Side-chain replacements in a nanobody against a Toprim domain protein

The target, a Toprim domain-containing protein from TACK group archaea, poses a problem of mixed chemistry. Along its helices and loops, leucine, alanine and methionine side chains lie among charged and amide groups. A binder has to cover the nonpolar patches while leaving their polar neighbors either hydrogen bonded or open to water.

Target sequence: MSTNLEKRLEKILQLLDRLATESAKGIPIIVEGKNDINALHKLNVMGDIIQAKSSGKSFLDVLSEVERRKKRKVILLMDFDRRGKEWTNRLAQRLEKMRINPNLLFWKELLGLVGRNVKDIEGLATYLETLRKN

Starting nanobody (VHH) sequence: QVQLQESGGGLVQPGGSLRLSCAASGFTFSSFMMSWVRQAPGEGREWVSSIDNDDGSTYYADSVKGRFTIARDNVKNTLYLLMDSLKSDDTAVYYCARFGEYPVLLGSSWGQGTQVTVSS

Predicted complex (target, then binder):
């Protein structure tokens, strides 16, 4: 593994460890689908994870789920593609109007580190396993 | 070598209480956030509670808030979970977990777990 690749892997793992710690403090994470939840669990992120997209769930239903948590912070981890970026922006704007602080840092940093290789959190878990085997 | 050993589980009636313990060795216990995680039959693992190493701040899943109390003894290197007002939904294997250090993917050290069964 090259030195640049080793540094990238270390940054990703540090970021995921911080994410797991924040989640262990009860801060909710919003992801798109069930497979993203399963992938976060494989990455040892075990806290309160809200699925944004499922059969019959509207955008307003997602906001209601966040509001019912009674938390002042929430982490957004949508897909890294164009639609995920759009969803991230829409959710962040609405959450701010609800006086809930949306944290986009993990999403932005992961996008910068893996966005050319990975389109979602599910793909991130697979990508990291590939890097660790080398 | 990190070792975590959970104990104190058992069979209890609804409304009952249990005290779980986790003996830790092989690392500087006081330097880490510690957590309880549980796994019910046929379910994924669910975070239950955490306690910070710095200021002792405690955090609880909504499902256990007000009923469970997490505590640590940094002299004895022991983590505790005091469970009151137990419900059948609390039936699970409870694991002690260390968080906040690298690497996350290599598995925070987990104990073997202790079974809690709540049934009438």
């Amino acid at each position: 593994m090259s030195t640049n690749l080793e540094k990238r892997l270390e940054k990703i793992l540090q970021l995921l460890d911080r994410l797991a710690t924040e989640s262990a403090k009860g801060i909710p994470i919003i992801v798109e689908g069930k497979n993203d939840i399963n992938a976060l669990h494989k990455l040892n992120v075990m806290g309160d994870i809200i699925q944004a997209k499922s059969s019959g769930k509207s955008f307003l239903d997602v906001l209601s789920e966040v509001e019912r948590r009674k938390k002042r912070k929430v982490i957004l981890l949508m897909d890294f593609d164009r639609r995920g970026k759009e969803w991230t922006n829409r959710l962040a704007q609405r959450l701010e109007k609800m006086r809930i602080n949306p944290n986009l840092l993990f999403w932005k940093e992961l996008l910068g580190l893996v966005g050319r290789n990975v389109k979602d959190i599910e793909g991130l878990a697979t990508y990291l396993e590939t890097l660790r085997k080398n | 070598q990190v070792q975590l050993q959970e104990s104190g589980g058992g069979l209890v009636q609804p409304g009952g209480s249990l005290r779980l313990s986790c003996a830790a060795s092989g690392f500087t216990f006081s330097s880490f956030m510690m957590s309880w995680v549980r796994q019910a039959p046929g379910e994924g693992r669910e975070w239950v509670s955490s306690i910070d190493n710095d200021d002792g701040s405690t955090y609880y899943a909504d499902s256990v808030k007000g009923r469970f109390t997490i505590a640590r003894d940094n002299v004895k290197n022991t983590l505790y979970l005091l469970m009151d007002s137990l419900k059948s939904d609390d039936t699970a294997v409870y694991y002690c977990a260390r968080f906040g250090e690298y690497p996350v993917l290599l598995g925070s050290s987990w104990g073997q777990g202790t079974q809690v069964t709540v049934s009438s």

All structures and binding outcomes described here are predictions, with no laboratory measurement behind them. Residues are numbered sequentially along each chain, without an antibody numbering scheme. Each variant is compared with the parent sequence, meaning the best design up to that point.

In the starting model, the nanobody's CDR1 residue Met33 and framework residues Trp47, Ser50 and Tyr59 gather around target Ala24 and Lys25. Binder Arg45, Trp47 and Trp110 lie against target Met46, while the CDR3 loop reaches target Leu13, Gln14, Asp17, Leu43, Asn44 and Arg132.

Variant 1. Changing tyrosine 102 to glycine in CDR3 is expected to leave affinity about the same. The tyrosine rests against Leu13 and Gln14 on a target helix, whereas glycine only grazes target Asp17. Elsewhere, binder Trp47 gains a backbone-to-backbone hydrogen bond with target Met46. Either the ring contributes little or the new bond offsets its loss. The parent sequence keeps tyrosine.

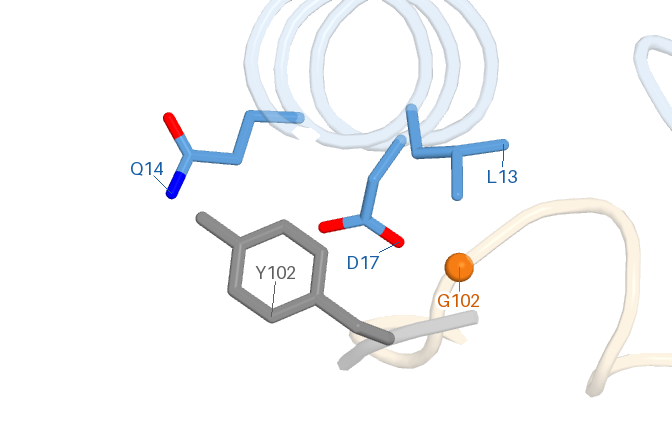
Tyrosine 102 to glycine, with the old side chain in gray, the new residue in orange, and target Leu13, Gln14 and Asp17 in blue. Dashes in these pictures mark polar contacts in a single prediction; the text goes by what most predictions agree on, which may be fewer bonds.

Variant 2. Together, tyrosine 59 to leucine in the framework and tyrosine 102 to histidine in CDR3 are predicted to destabilize the complex greatly. In the parent sequence, Tyr59 lies against target Lys25, and Tyr102 against target Leu13 and Gln14. The variant has no reliable modelled placement, so its contacts are unknown. Since position 102 tolerates glycine, suspicion falls on position 59, although this pair cannot separate the effects. Neither replacement is kept.

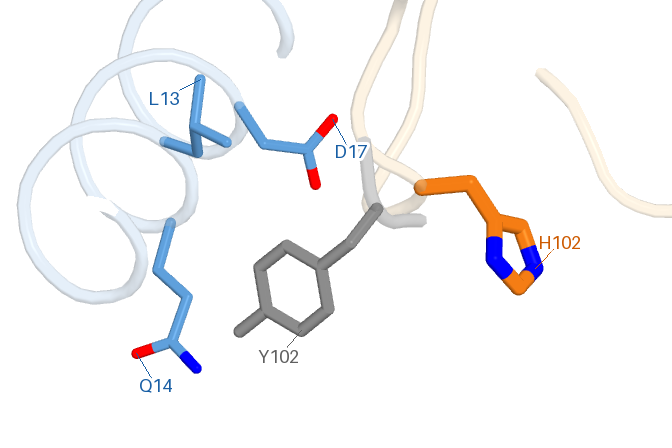
Tyrosine 102 to histidine, beside target Leu13, Gln14 and Asp17.

Variant 3. On its own, tyrosine 59 to glutamine is computed to be highly unfavorable. The original ring contacts target Lys25, and with glutamine no dependable binding geometry emerges. An aromatic ring offers a broad face to the methylene groups of a lysine, and a flexible amide probably cannot supply the same support. Tyr59 stays.

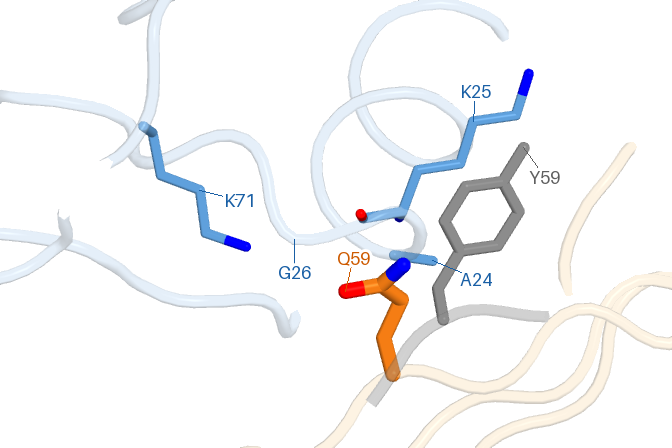
Tyrosine 59 to glutamine, with target Ala24, Lys25, Gly26 and Lys71.

Variant 4. Pairing glutamate 101 to arginine with valine 104 to arginine, both in CDR3, is expected to reduce affinity. Binder Glu101 makes a backbone hydrogen bond to target Asp17, and binder Val104 sits against target Leu43. The arginines' contacts are uncertain because the variant cannot be placed with confidence. A long, charged side chain may suit the leucine patch poorly, but neither replacement is tested alone, and the pair is dropped.

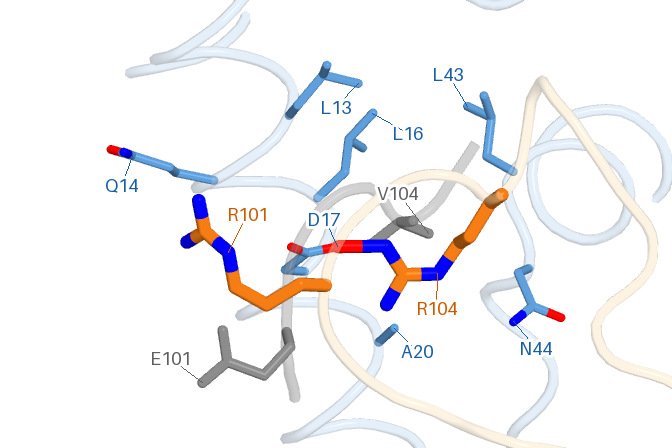
Glutamate 101 to arginine and valine 104 to arginine, among target residues including Leu13, Asp17, Leu43 and Asn44.

Variant 5. Switching tyrosine 102 to phenylalanine is computed to be roughly neutral. Without its hydroxyl group, the ring still meets target Leu13 but no longer rests on target Gln14. Read alongside the glycine variant, this suggests that neither the hydroxyl nor the Gln14 contact matters much. The parent sequence is unchanged.

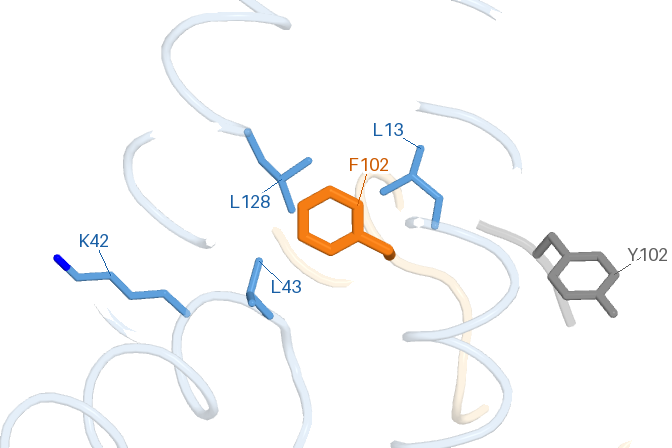
Tyrosine 102 to phenylalanine, with the old binder overlaid on the new pose near target Leu13, Lys42, Leu43 and Leu128.

Variant 6. A sharp reduction in affinity is expected from methionine 33 to glutamine in CDR1. The methionine nestles against Thr21, Ala24 and Lys25 of the target, while the glutamine variant has no trustworthy bound model. The side chains are similar in size, so polarity is the likelier cause: an amide would give up water to face mostly methyl and methylene groups. Met33 is retained.

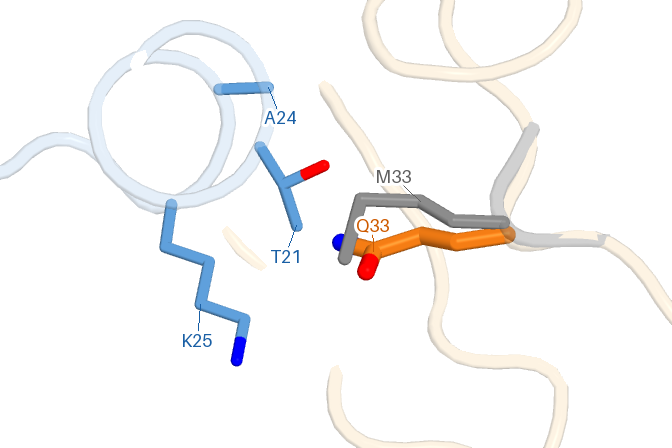
Methionine 33 to glutamine, overlaid on the earlier pose beside target Thr21, Ala24 and Lys25.

Variant 7. The CDR3 replacements glutamate 101 to aspartate and leucine 106 to aspartate are jointly predicted to destabilize the complex. Beforehand, Glu101 has its backbone hydrogen bond to target Asp17, and Leu106 has no persistent target contact. Afterward, the arrangement is too uncertain to read. Extra negative charge near Asp17 or an altered loop shape could be responsible. Neither replacement goes forward.

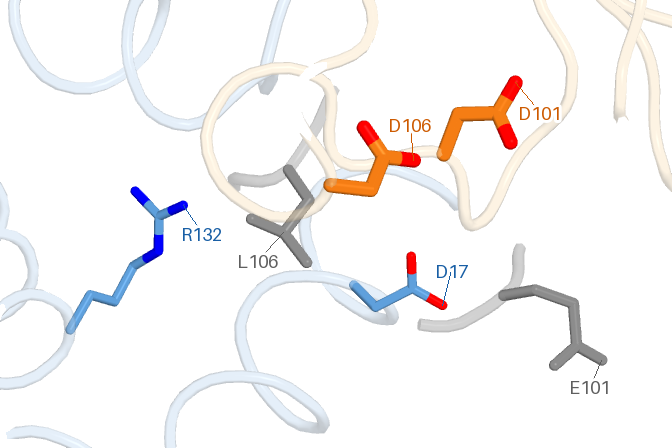
Glutamate 101 to aspartate and leucine 106 to aspartate, overlaid on the earlier pose with target Asp17 and Arg132.

Variant 8. Combining tyrosine 59 to arginine with leucine 105 to phenylalanine is computed to be strongly unfavorable. In the parent sequence, Tyr59 covers target Lys25, and Leu105 in CDR3 touches target Leu13 and Arg132. No clear binding mode is found for the variant. Losing the tyrosine could be enough, as in variant 3, so little can be concluded about phenylalanine at 105. Both original residues stay.

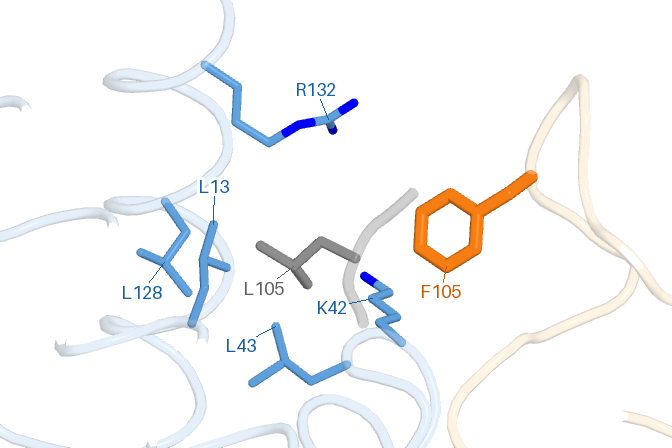
Leucine 105 to phenylalanine, overlaid on the earlier pose among target Leu13, Lys42, Leu43, Leu128 and Arg132.

Variant 9. Changing serine 108 to asparagine, late in CDR3, is expected to enhance affinity. Serine hydrogen bonds to target Asn44, yet asparagine makes no lasting contact with the target, and binder Leu105 also loses its packing against target Leu13. These contacts do not explain the gain. Asn108 enters the parent sequence.

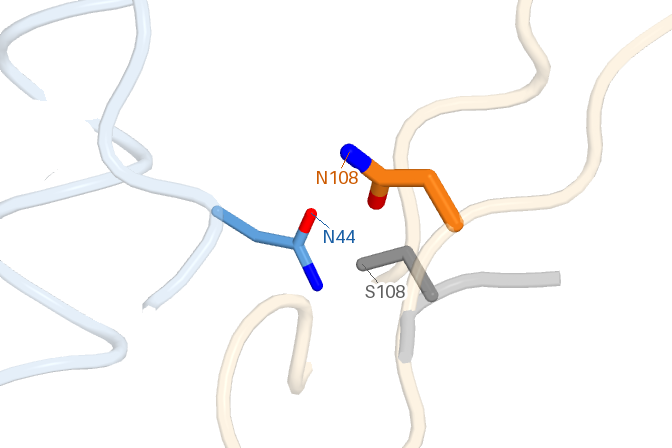
Serine 108 to asparagine, shown with target Asn44.

Variant 10. The CDR3 replacement phenylalanine 99 to isoleucine is predicted to stabilize the complex. In the current parent sequence, phenylalanine contacts target Ala20, Thr21 and Ala24. Isoleucine keeps the alanines and exchanges Thr21 for target Met46. The nanobody also shifts, and its Tyr102 stops leaning on target Asp17. A smaller, branched side chain plausibly fits this alanine-lined helix face better than a rigid ring. Ile99 is carried forward with Asn108.

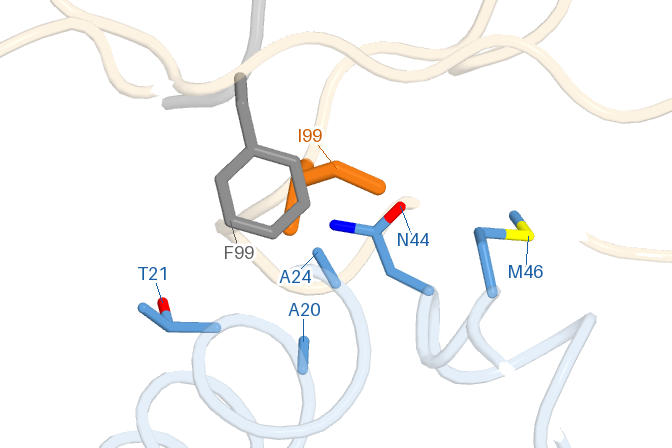
Phenylalanine 99 to isoleucine, with target Ala20, Thr21, Ala24, Asn44 and Met46.

Variant 11. Little change in affinity is expected from proline 103 to glycine in CDR3. Proline presses against target Leu43 and Asn44, whereas glycine only brushes target Asp17 and Asn44. Binder Val104, which is not packed against Leu43 in the current parent sequence, now takes up that contact, perhaps compensating for the missing ring. The parent sequence remains as it is.

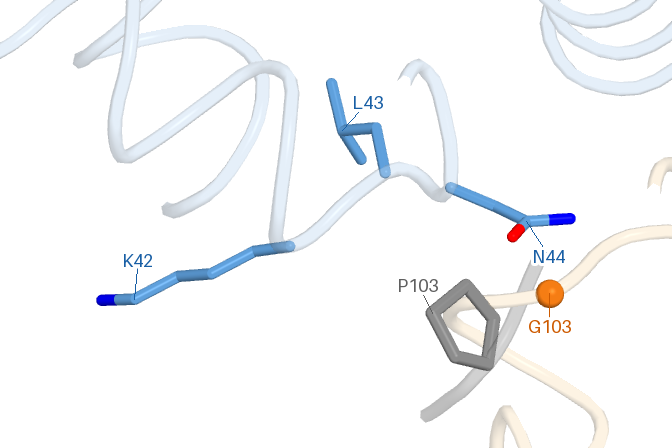
Proline 103 to glycine, beside target Lys42, Leu43 and Asn44.

Variant 12. In the framework, tyrosine 59 to glutamate is computed to be unfavorable. Glutamate preserves the contact with target Lys25, reaches target Gly26 and forms a salt bridge with target Lys71. Meanwhile, binder Trp47 loses Gly26 and binder Val104 gains target Leu43. Surface salt bridges often yield little because water already solvates both charges well, and this one apparently fails to repay the loss of the aromatic ring. Tyr59 is kept.

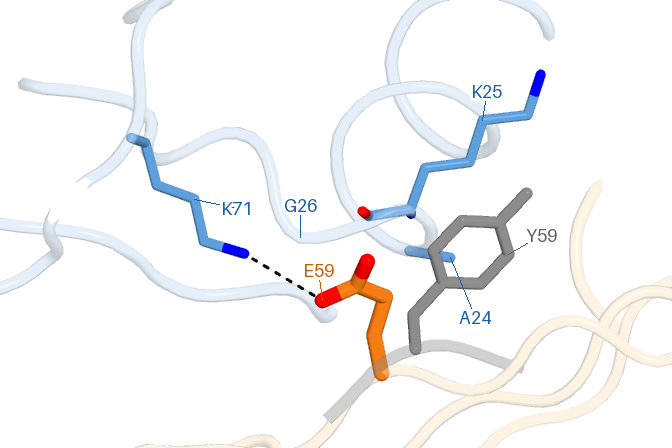
Tyrosine 59 to glutamate, with target Ala24, Lys25, Gly26 and Lys71.

Variant 13. Going from valine 104 to isoleucine in CDR3 is predicted to leave the stability of the complex essentially unchanged. Valine here only skims target Glu129 and Arg132, while the larger isoleucine settles against Glu129. Extra hydrocarbon beside a charged residue probably offers little hydrophobic benefit. Valine remains in the parent sequence.

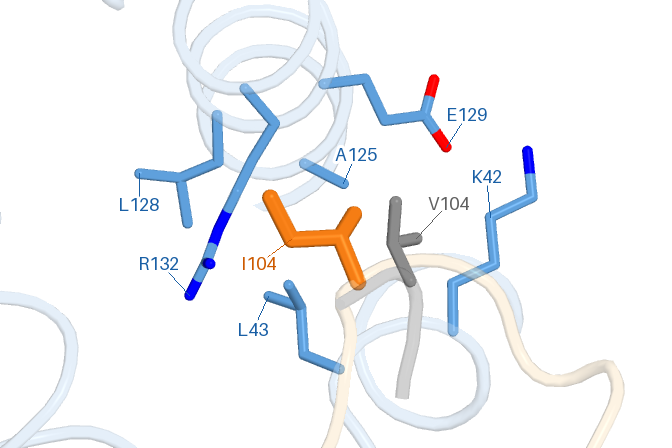
Valine 104 to isoleucine, among target residues including Leu43, Leu128, Glu129 and Arg132.

Variant 14. Made together in CDR3, glutamate 101 to arginine and proline 103 to glycine are expected to enhance affinity. Position 101 keeps its backbone hydrogen bond to target Asp17, and glycine trades proline's packing on target Leu43 and Asn44 for glancing contact with Asp17 and Asn44. Binder Tyr102 gains a backbone hydrogen bond to Asp17, and binder Val104 meets Leu43. Glycine alone is neutral in this same parent sequence, which points to arginine, by itself or in concert with glycine. Swapping negative charge for positive may ease the loop's approach to Asp17, although no salt bridge appears. Both replacements are adopted.

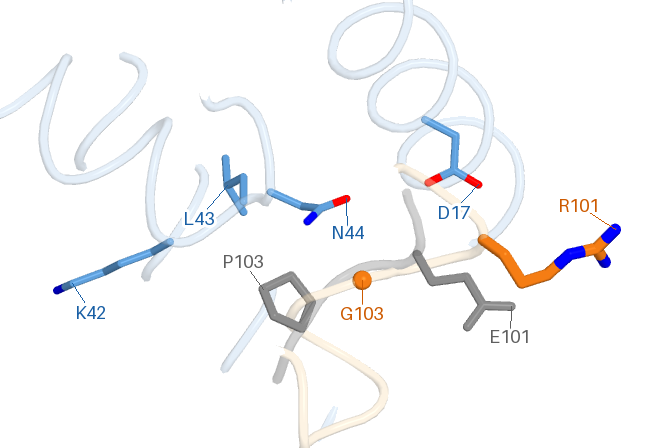
Glutamate 101 to arginine and proline 103 to glycine, with target Asp17, Lys42, Leu43 and Asn44.

Variant 15. Converting tyrosine 102 to proline is predicted to destabilize the complex. Proline still touches target Leu13, but the backbone hydrogen bond to target Asp17 disappears. Proline has no amide hydrogen to donate and also restricts the loop's shape. Because glycine and phenylalanine are tolerated here in the starting sequence, the backbone seems to matter more than the side chain. Tyr102 stays.

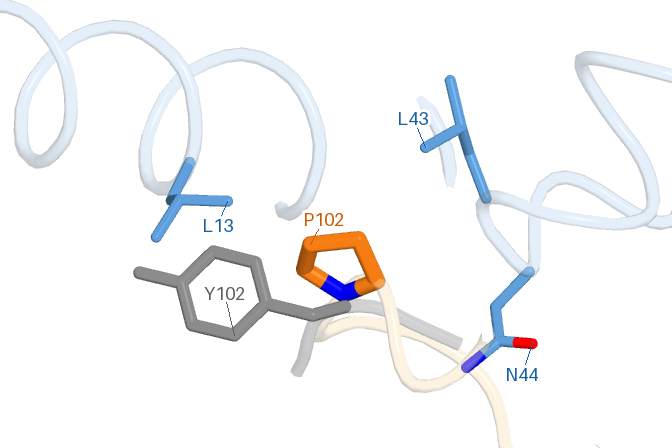
Tyrosine 102 to proline, with the old binder overlaid on the new pose near target Leu13, Leu43 and Asn44.

Variant 16. The replacement isoleucine 99 to phenylalanine is computed to be very unfavorable. Isoleucine in this parent sequence lies on target Ala20 and Ala24, whereas the ring contacts target Ala24 and Met46. Next door, binder Gly100 loses its backbone hydrogen bond to target Asn44. The bulkier residue may push the loop out of position, in agreement with the preference seen in variant 10. Ile99 is retained.

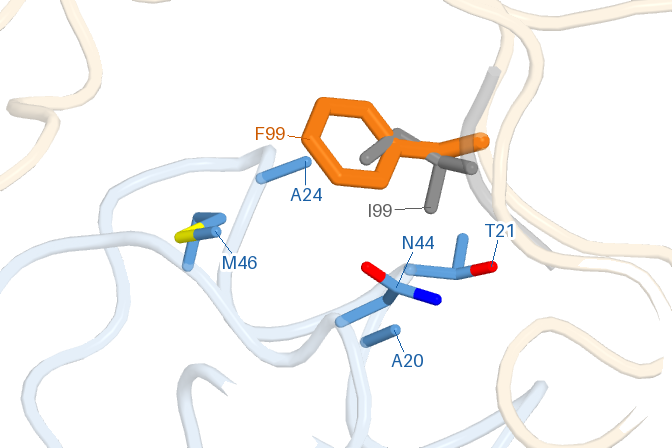
Isoleucine 99 to phenylalanine, with target Ala20, Thr21, Ala24, Asn44 and Met46.

The best design overall is variant 14, which differs from the start by carrying Ile99, Arg101, Gly103 and Asn108. It is predicted to form a far more stable complex than the starting nanobody, and its interface is modelled with confidence.

Final sequence: QVQLQESGGGLVQPGGSLRLSCAASGFTFSSFMMSWVRQAPGEGREWVSSIDNDDGSTYYADSVKGRFTIARDNVKNTLYLLMDSLKSDDTAVYYCARIGRYGVLLGNSWGQGTQVTVSS

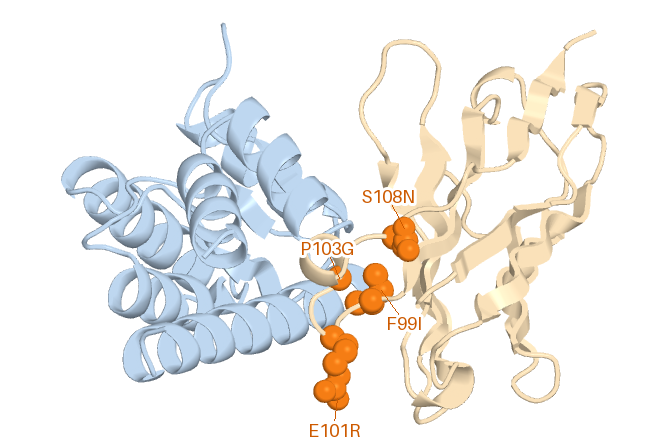
The whole final complex, with the target in pale blue, the binder in pale orange and the side chains that differ from the start as orange spheres.

For this target, the predictions favor nonpolar and aromatic cover around its Ala24, Lys25 and Met46. On the binder, that means methionine at 33, tyrosine at 59 and a compact, branched isoleucine at 99. Binder Val37, Trp47 and Trp110 surround Met46, and binder Ser50 hydrogen bonds to the backbone of Ala24, although no variant tests these positions.

Along CDR3, the favored design uses backbone hydrogen bonds, from Arg98 and Gly100 to target Asn44 and from Arg101 and Tyr102 to target Asp17. Its Val104 covers target Leu43, and its Leu105 meets target Leu13 and Arg132. Arginine at 101 is favored alongside glycine at 103, and asparagine at 108 is preferred for reasons the contacts leave open. Position 102 tolerates quite different side chains, and 104 accepts valine or isoleucine. The predictions argue against glutamine at 33, giving up the ring at 59 even for a salt bridge, phenylalanine at 99 and proline at 102. Arginine at 104 and aspartate at 101 or 106 also call for caution, though that evidence comes only from paired replacements.